# Designing a minibinder for a Streptomyces DUF4352 domain-containing protein

Target sequence, possibly one domain of the protein: MDTDEYGENPTVVTQLDVTVKSVEYVTPADIDTTNEPEHGQFARLTLTVKNVGRSPGDFSAYGMMKWESDDVAAQDASTLEELDGPDLNTTYKPGQAVTGSLVLDVGAKGGTVSYWGRITDSAPSLTIALPTS

Starting binder: LPPKATAEVENAKVVYTTELNEEQGIIIHEFEIEFDPDVKADEEEVTLTAESGGETKTKTFKVNPKKHRKGKAVIVYDLDGNLLEFALRLR

Predicted complex (target, then binder):
Amino acid sequence: MDTDEYGENPTVVTQLDVTVKSVEYVTPADIDTTNEPEHGQFARLTLTVKNVGRSPGDFSAYGMMKWESDDVAAQDASTLEELDGPDLNTTYKPGQAVTGSLVLDVGAKGGTVSYWGRITDSAPSLTIALPTS
Amino acid sequence: LPPKATAEVENAKVVYTTELNEEQGIIIHEFEIEFDPDVKADEEEVTLTAESGGETKTKTFKVNPKKHRKGKAVIVYDLDGNLLEFALRLR
Repeated sequence: MDTDEYGENPTVVTQLDVTVKSVEYVTPADIDTTNEPEHGQFARLTLTVKNVGRSPGDFSAYGMMKWESDDVAAQDASTLEELDGPDLNTTYKPGQAVTGSLVLDVGAKGGTVSYWGRITDSAPSLTIALPTS
Repeated sequence: LPPKATAEVENAKVVYTTELNEEQGIIIHEFEIEFDPDVKADEEEVTLTAESGGETKTKTFKVNPKKHRKGKAVIVYDLDGNLLEFALRLR
């Protein structure tokens, strides 16, 4: 947690802007695996993460993503990660950005994926509506 | 005592590290996996075991070591020792 502070110890505010470039529903074959989605559907999210704040900040999807729908209560969504591109899970210095992909294990097409920037927060930092088709 | 995490996989070298991410409030147990170049199987299993608070949980991933020579498996806990995730990243 960072906030602006006056005086003795300059506060650097870390803010990550996340842009969803695409969402693609994929089969195990599409990502060259024999693992099946445990919850029913793999979704590949291509994101641009950029640090627009004044301090370094972390993005890590490991353990920080949940999926839900009108019919299904929130469940953990992180599972496989496709490796043929930049890794989103890193530390971003001010102004740095990465465009990369994540593969999530979700319950169905549609619903929403939420990301917690801090696991103890009462609400997610970001919520992404997934396409129904 | 900290939660325990292991990875079992045959025909591979495994390097274990841990990372504390205080900002996000998690501990990541990482297992860097490199399969032997002469591996004959078309499928190996990577079994992750997490033990915390008297509970044991496992997750098994399948990997074709001829297509993916390297990978990173992770077990993620919160700071109270609750298991959050098993994940695998393939190369």

All structures and binding effects described here are computed predictions, not measurements.

## K62R and E85A

What do K62R in binder strand 5 and E85A in strand 7 do to the starting design?

Prediction: The modelled interaction gets stronger. R62 keeps its backbone hydrogen bond to target N35, now rests against that residue, and bonds to the backbone of target T34. A85 gives up packing on target G63 and S78 but removes a negative charge near target D76. Added contact or reduced repulsion could explain the gain. This candidate becomes the reference, the best design so far and the base for further replacements.

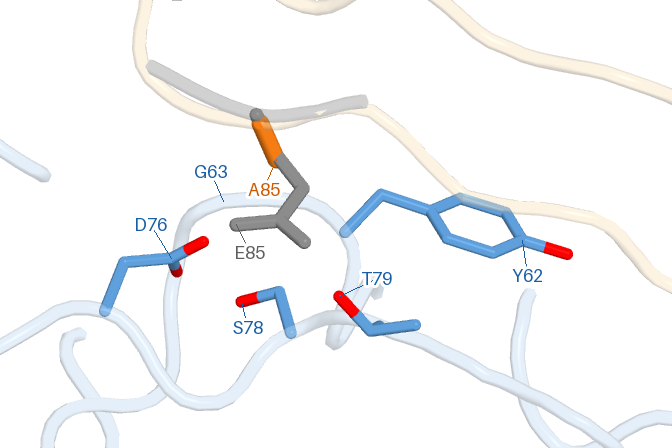
E85A beside target Y62, G63, D76 and S78, with the old side chain gray, the new one orange and target residues blue. These views use one predicted model apiece and draw its polar contacts as dashes; some don't hold up in repeat predictions, and the text doesn't count them.

## K59F and R62K

How does the reference respond to K59F and R62K, both in strand 5?

Prediction: It is predicted to bind much more weakly, so neither is kept. F59 reaches target L80 but forfeits the salt bridge to target E38, while K62 retains only the backbone bond to target N35. The new hydrophobic contact apparently cannot repay these losses.

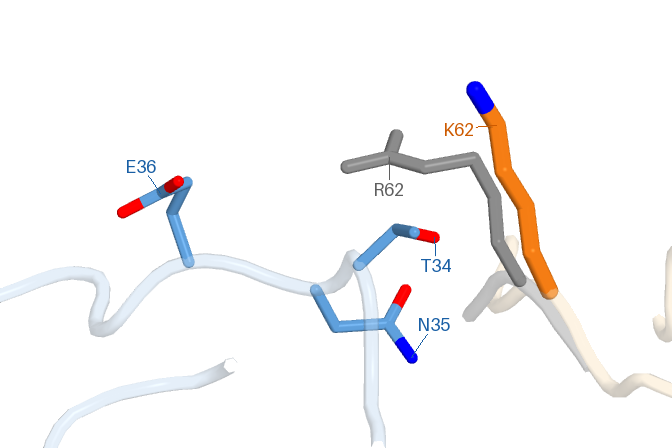
R62K with target T34, N35 and E36.

## E19R and E23D

What follows from E19R in strand 2 and E23D in the next loop?

Prediction: Modelled binding is essentially unchanged, and the reference stays. R19 only grazes target D58. The shorter D23 draws its charge away from D58 and keeps a backbone bond to target R118. Nearby, binder N21 loses its hydrogen bond to D58 and binder Q24 rearranges its contacts, so small effects may cancel.

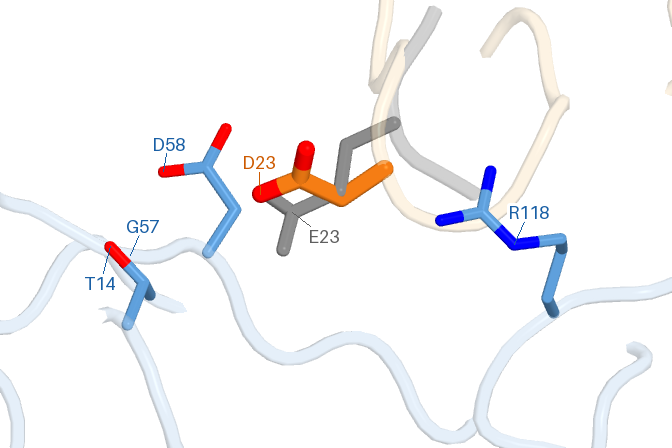
E23D among target T14, G57, D58 and R118.

## F61I and R91H

What happens with F61I in strand 5 and R91H at the end of strand 7?

Prediction: The pair brings a predicted loss and is dropped. The F61 ring lies against target T79, whereas the smaller isoleucine merely brushes target N35. Position 91 makes little contact in either form, making the missing ring the likelier cause.

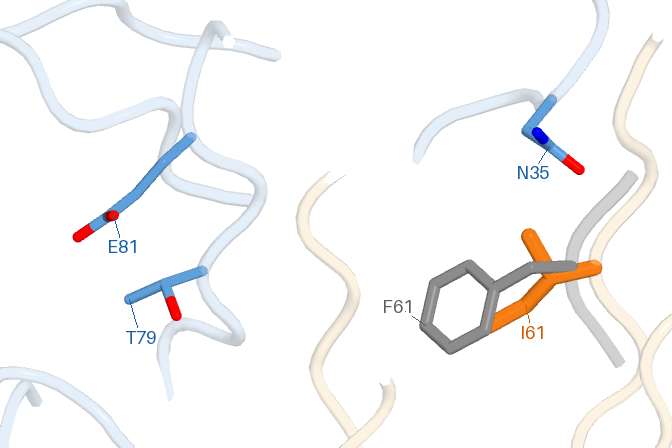
F61I near target N35, T79 and E81.

## V39A and K67R

How do the loop replacements V39A and K67R fare?

Prediction: The modelled interaction holds about level, and neither is adopted. Binder position 39 has no lasting target contact before or after. R67 preserves lysine's salt bridge to target D32, suggesting that either positive side chain serves.

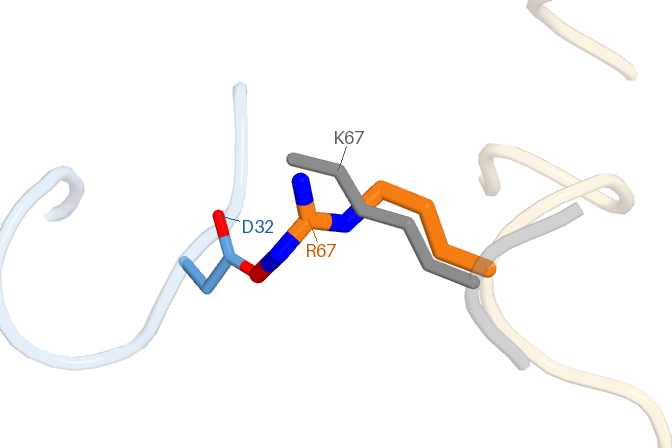
K67R facing target D32.

## E43L and V76I

What comes of pairing E43L in a loop with V76I in strand 6?

Prediction: A large predicted loss leaves the reference in place. Leucine cannot reproduce the hydrogen bond from E43 to target T34, and binder R89 loses its bond to the backbone of target G85. I76 sits on target Y62 as valine does. The lost polar contacts are a plausible cause, though isoleucine's extra bulk may contribute.

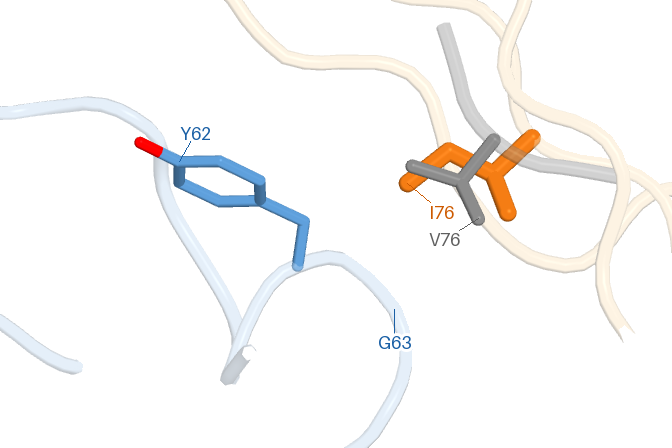
V76I beside target Y62 and G63.

## E23D and Q24L

What if the loop neighbours change together, as E23D and Q24L?

Prediction: This candidate is predicted to bind more tightly and becomes the reference. L24 gives up glutamine's hydrogen bonds to target Y115 and the backbones of target S60 and G117. It packs against target D58 and M64 and keeps the backbone pairing with target I119. D23 remains near the like charge of D58 and loses its backbone bond to target R118. Since E23D also appears in a neutral candidate, leucine's nonpolar packing is the likelier contributor, though it is not tested alone.

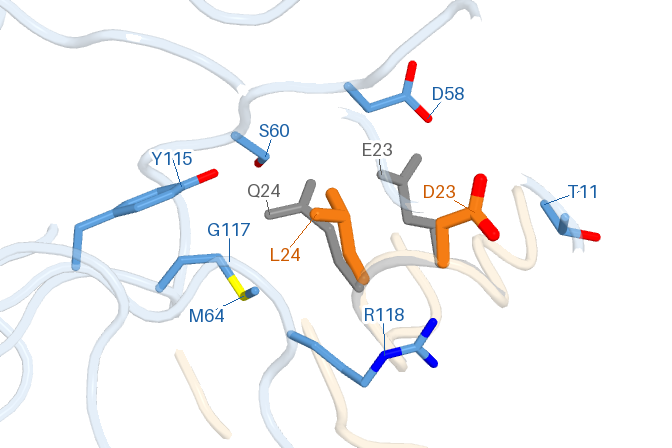
Q24L and E23D with target D58, S60, M64, Y115, G117 and R118.

## R62K and L84I

Where do R62K in strand 5 and L84I in strand 7 lead?

Prediction: The modelled interaction gets weaker, and both are set aside. K62 retains the backbone bond to target N35, and I84 still meets target I119 while adding target G63. These contacts do not explain the loss.

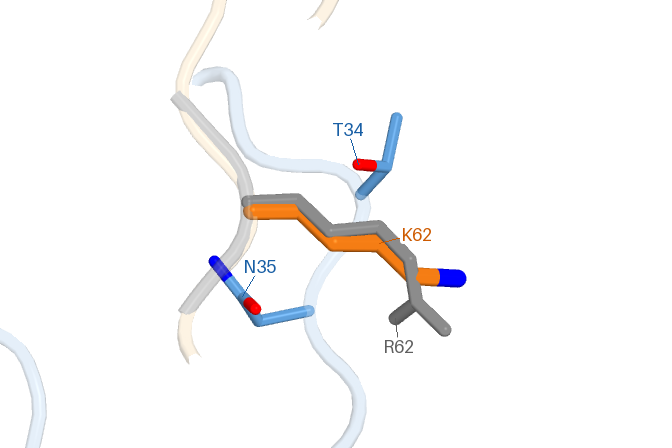
R62K next to target T34 and N35.

## I26F and E43N

What is the effect of I26F in strand 3 with E43N in a loop?

Prediction: Weaker binding is expected, so the reference stands. F26 keeps target M64 but trades the hydrophobic target I119 for S60. The shorter N43 loses the hydrogen bond to target T34. Binder I28 and K59 gain packing, but binder F61 and L88 lose contacts with target T79, suggesting a wider shift in fit.

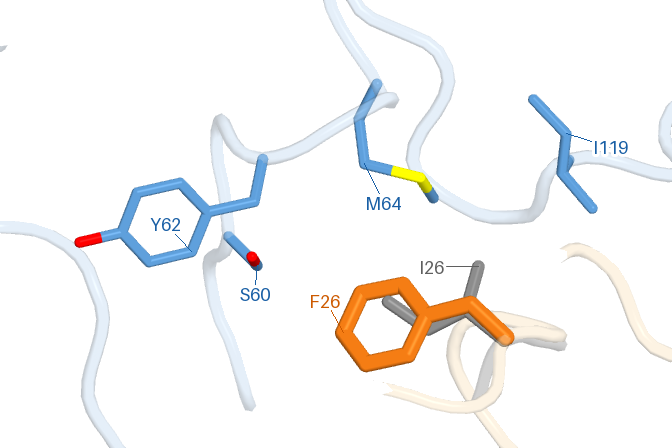
I26F among target S60, Y62, M64 and I119.

## R62W and A85L

How does a candidate with R62W in strand 5 and A85L in strand 7 compare?

Prediction: The predicted loss is large, and neither is retained. In the reference, R62 bonds through its backbone to target N35, and A85 skims target Y62, G63, D76 and S78. The candidate cannot be placed reliably on the target, so crowding by the bulkier side chains is only a guess.

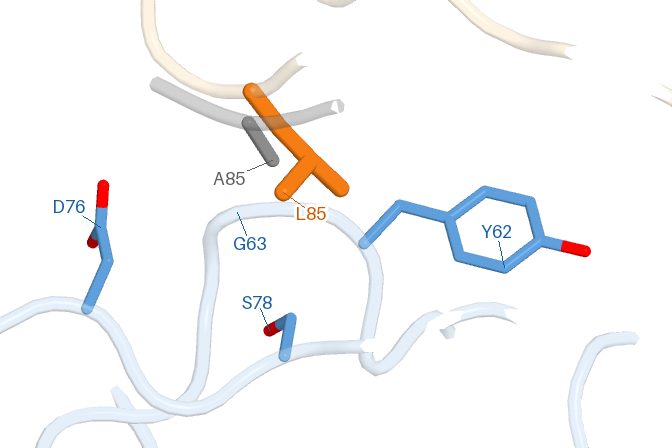
A85L with target Y62, G63, D76 and S78.

## F61Q and F86Q

What happens when F61Q and F86Q put glutamines into strands 5 and 7?

Prediction: The modelled interaction gets much weaker, and both phenylalanines stay. Q61 hydrogen-bonds to target N35 and still meets target L80, but leaves target T79. Binder L88 also loses its backbone pairing with T79. F86 only grazes the target and Q86 makes no lasting contact, so any effect there may act through the binder's fold.

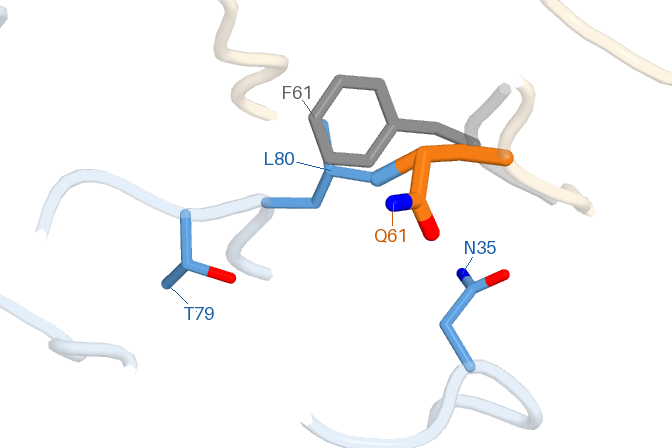
F61Q beside target N35, T79 and L80.

## L24E and R89N

What do L24E in a loop and R89N in strand 7 bring?

Prediction: The candidate is predicted to bind more weakly and is not kept. E24 holds on to target M64 and I119 but no longer packs against the similarly charged target D58. N89 hydrogen-bonds to target Y62 and D87, yet lacks arginine's salt bridges to target E81 and D87. Both replacements make the binder more negative, which probably suits these acidic patches poorly.

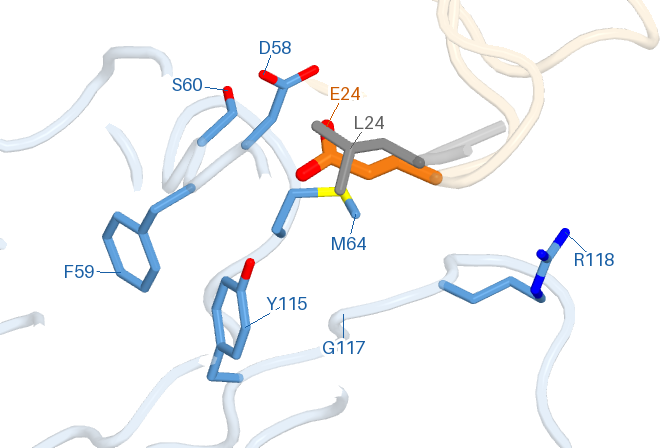
L24E near target D58, S60, M64 and Y115.

## F61I and L90F

How does F61I in strand 5 fare alongside L90F in strand 7?

Prediction: A large predicted loss rules out the pair. I61 touches target L80 but not T79. L90 packs against target L80 and E82 and pairs with the backbone of target E81, whereas F90 only brushes E82. Binder L88 loses its backbone bond to T79, and binder R89 its salt bridge to E81, as though strand 7 were peeling away.

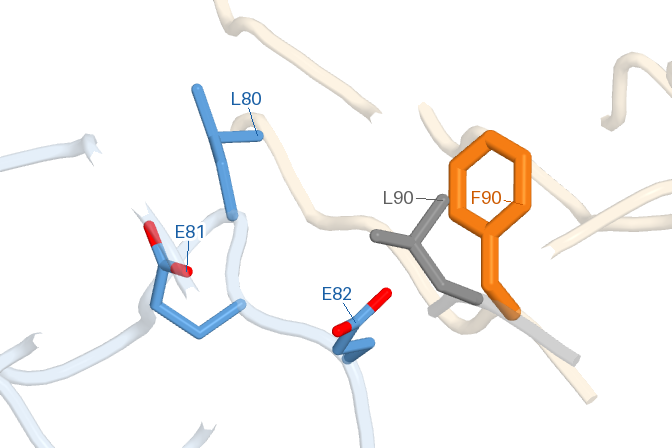
L90F with target L80, E81 and E82.

## F61M and K67L

What results from F61M in strand 5 and K67L in a loop?

Prediction: Computed binding is far weaker, and the reference is unchanged. Flexible methionine does not reproduce the ring's packing on target T79 and L80, and uncharged L67 cannot form the salt bridge to target D32. Binder L88 and L90 also lose contacts with T79 and L80, respectively. Either replacement could be responsible.

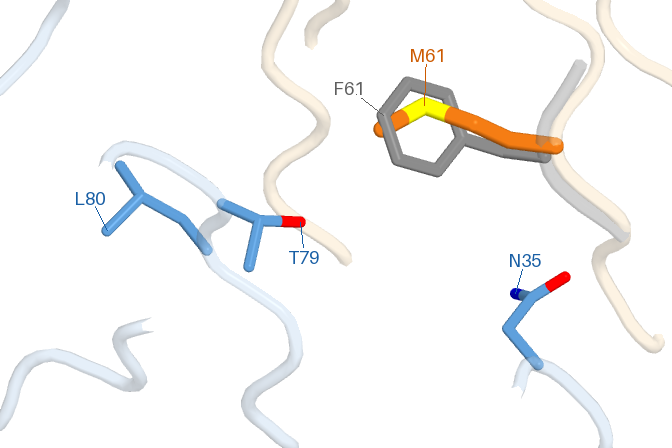
F61M near target N35, T79 and L80.

## R62Y and A87S

What about R62Y in strand 5 with A87S in strand 7?

Prediction: The outcome is a predicted loss, so neither carries forward. Y62 keeps the backbone bond to target N35 and adds packing there, while S87 touches target T79 as well as target Y62. The contacts give no clear explanation, although binder F61 loses its hold on T79.

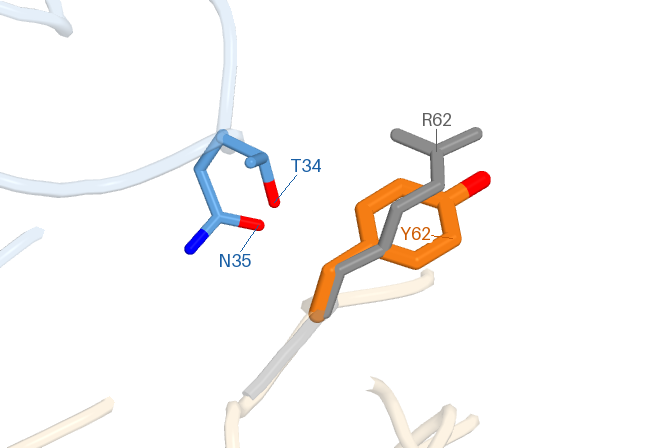
R62Y beside target T34 and N35.

## L24Q and A85E

What happens when L24Q in the loop and A85E in strand 7 restore the starting residues?

Prediction: The modelled interaction gets much weaker, and the reference remains. Q24 regains hydrogen bonds to target S60, Y115 and G117, and E85 bonds to target G63 and T79. Meanwhile, binder F61 comes off T79, and binder L88 and L90 come off target L80. The added bonds may not cover the lost packing and the cost of removing polar groups from water.

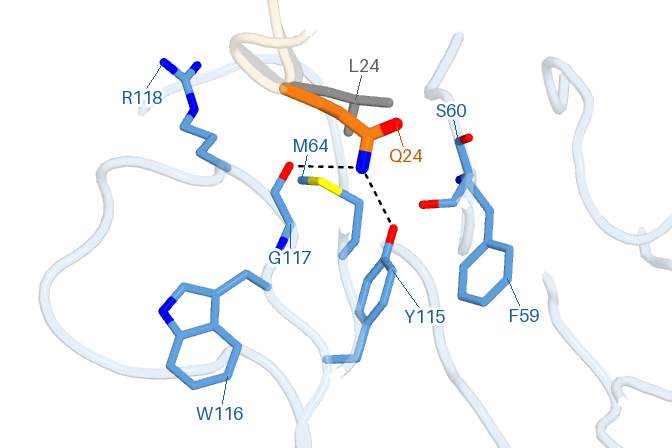
L24Q among target S60, M64, Y115 and G117.

## The final design

The best design carries E23D, Q24L, K62R and E85A. It is predicted to bind much more tightly than the start, with a confidently modelled interface.

Final binder: LPPKATAEVENAKVVYTTELNEDLGIIIHEFEIEFDPDVKADEEEVTLTAESGGETKTKTFRVNPKKHRKGKAVIVYDLDGNLLAFALRLR

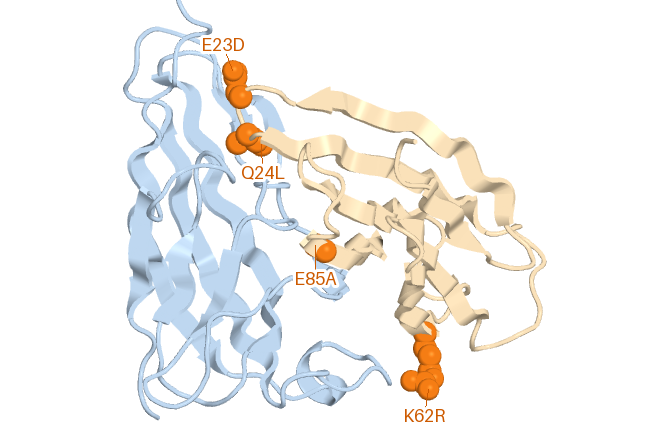
The final complex, with the target pale blue, the binder pale orange and side chains that differ from the start as orange spheres.

## What does this target want from a binder?

The predictions favor a binder strand running along target T79 to E82, with L88 and L90 pairing through their backbones and packing against target L80. Binder F61 appears to support this arrangement: every candidate lacking the ring is predicted to be weaker, though each carries a second replacement. Nonpolar binder residues also cover target Y62 (V74, V76, A87) and target M64 and I119 (L24, I26, L84).

Around this packing, the models favor positive side chains facing acids: binder K59 at target E38, lysine or arginine at binder position 67 for target D32, and binder R89 at target E81 and D87. They also favor keeping binder E43 and R62 beside target T34 and N35, and a small alanine at binder position 85.

With the caution that all replacements come in pairs, the predictions argue against removing those salt bridges, enlarging binder positions 26, 85 or 90, or adding hydrogen bonds at the expense of packing on target T79 and L80.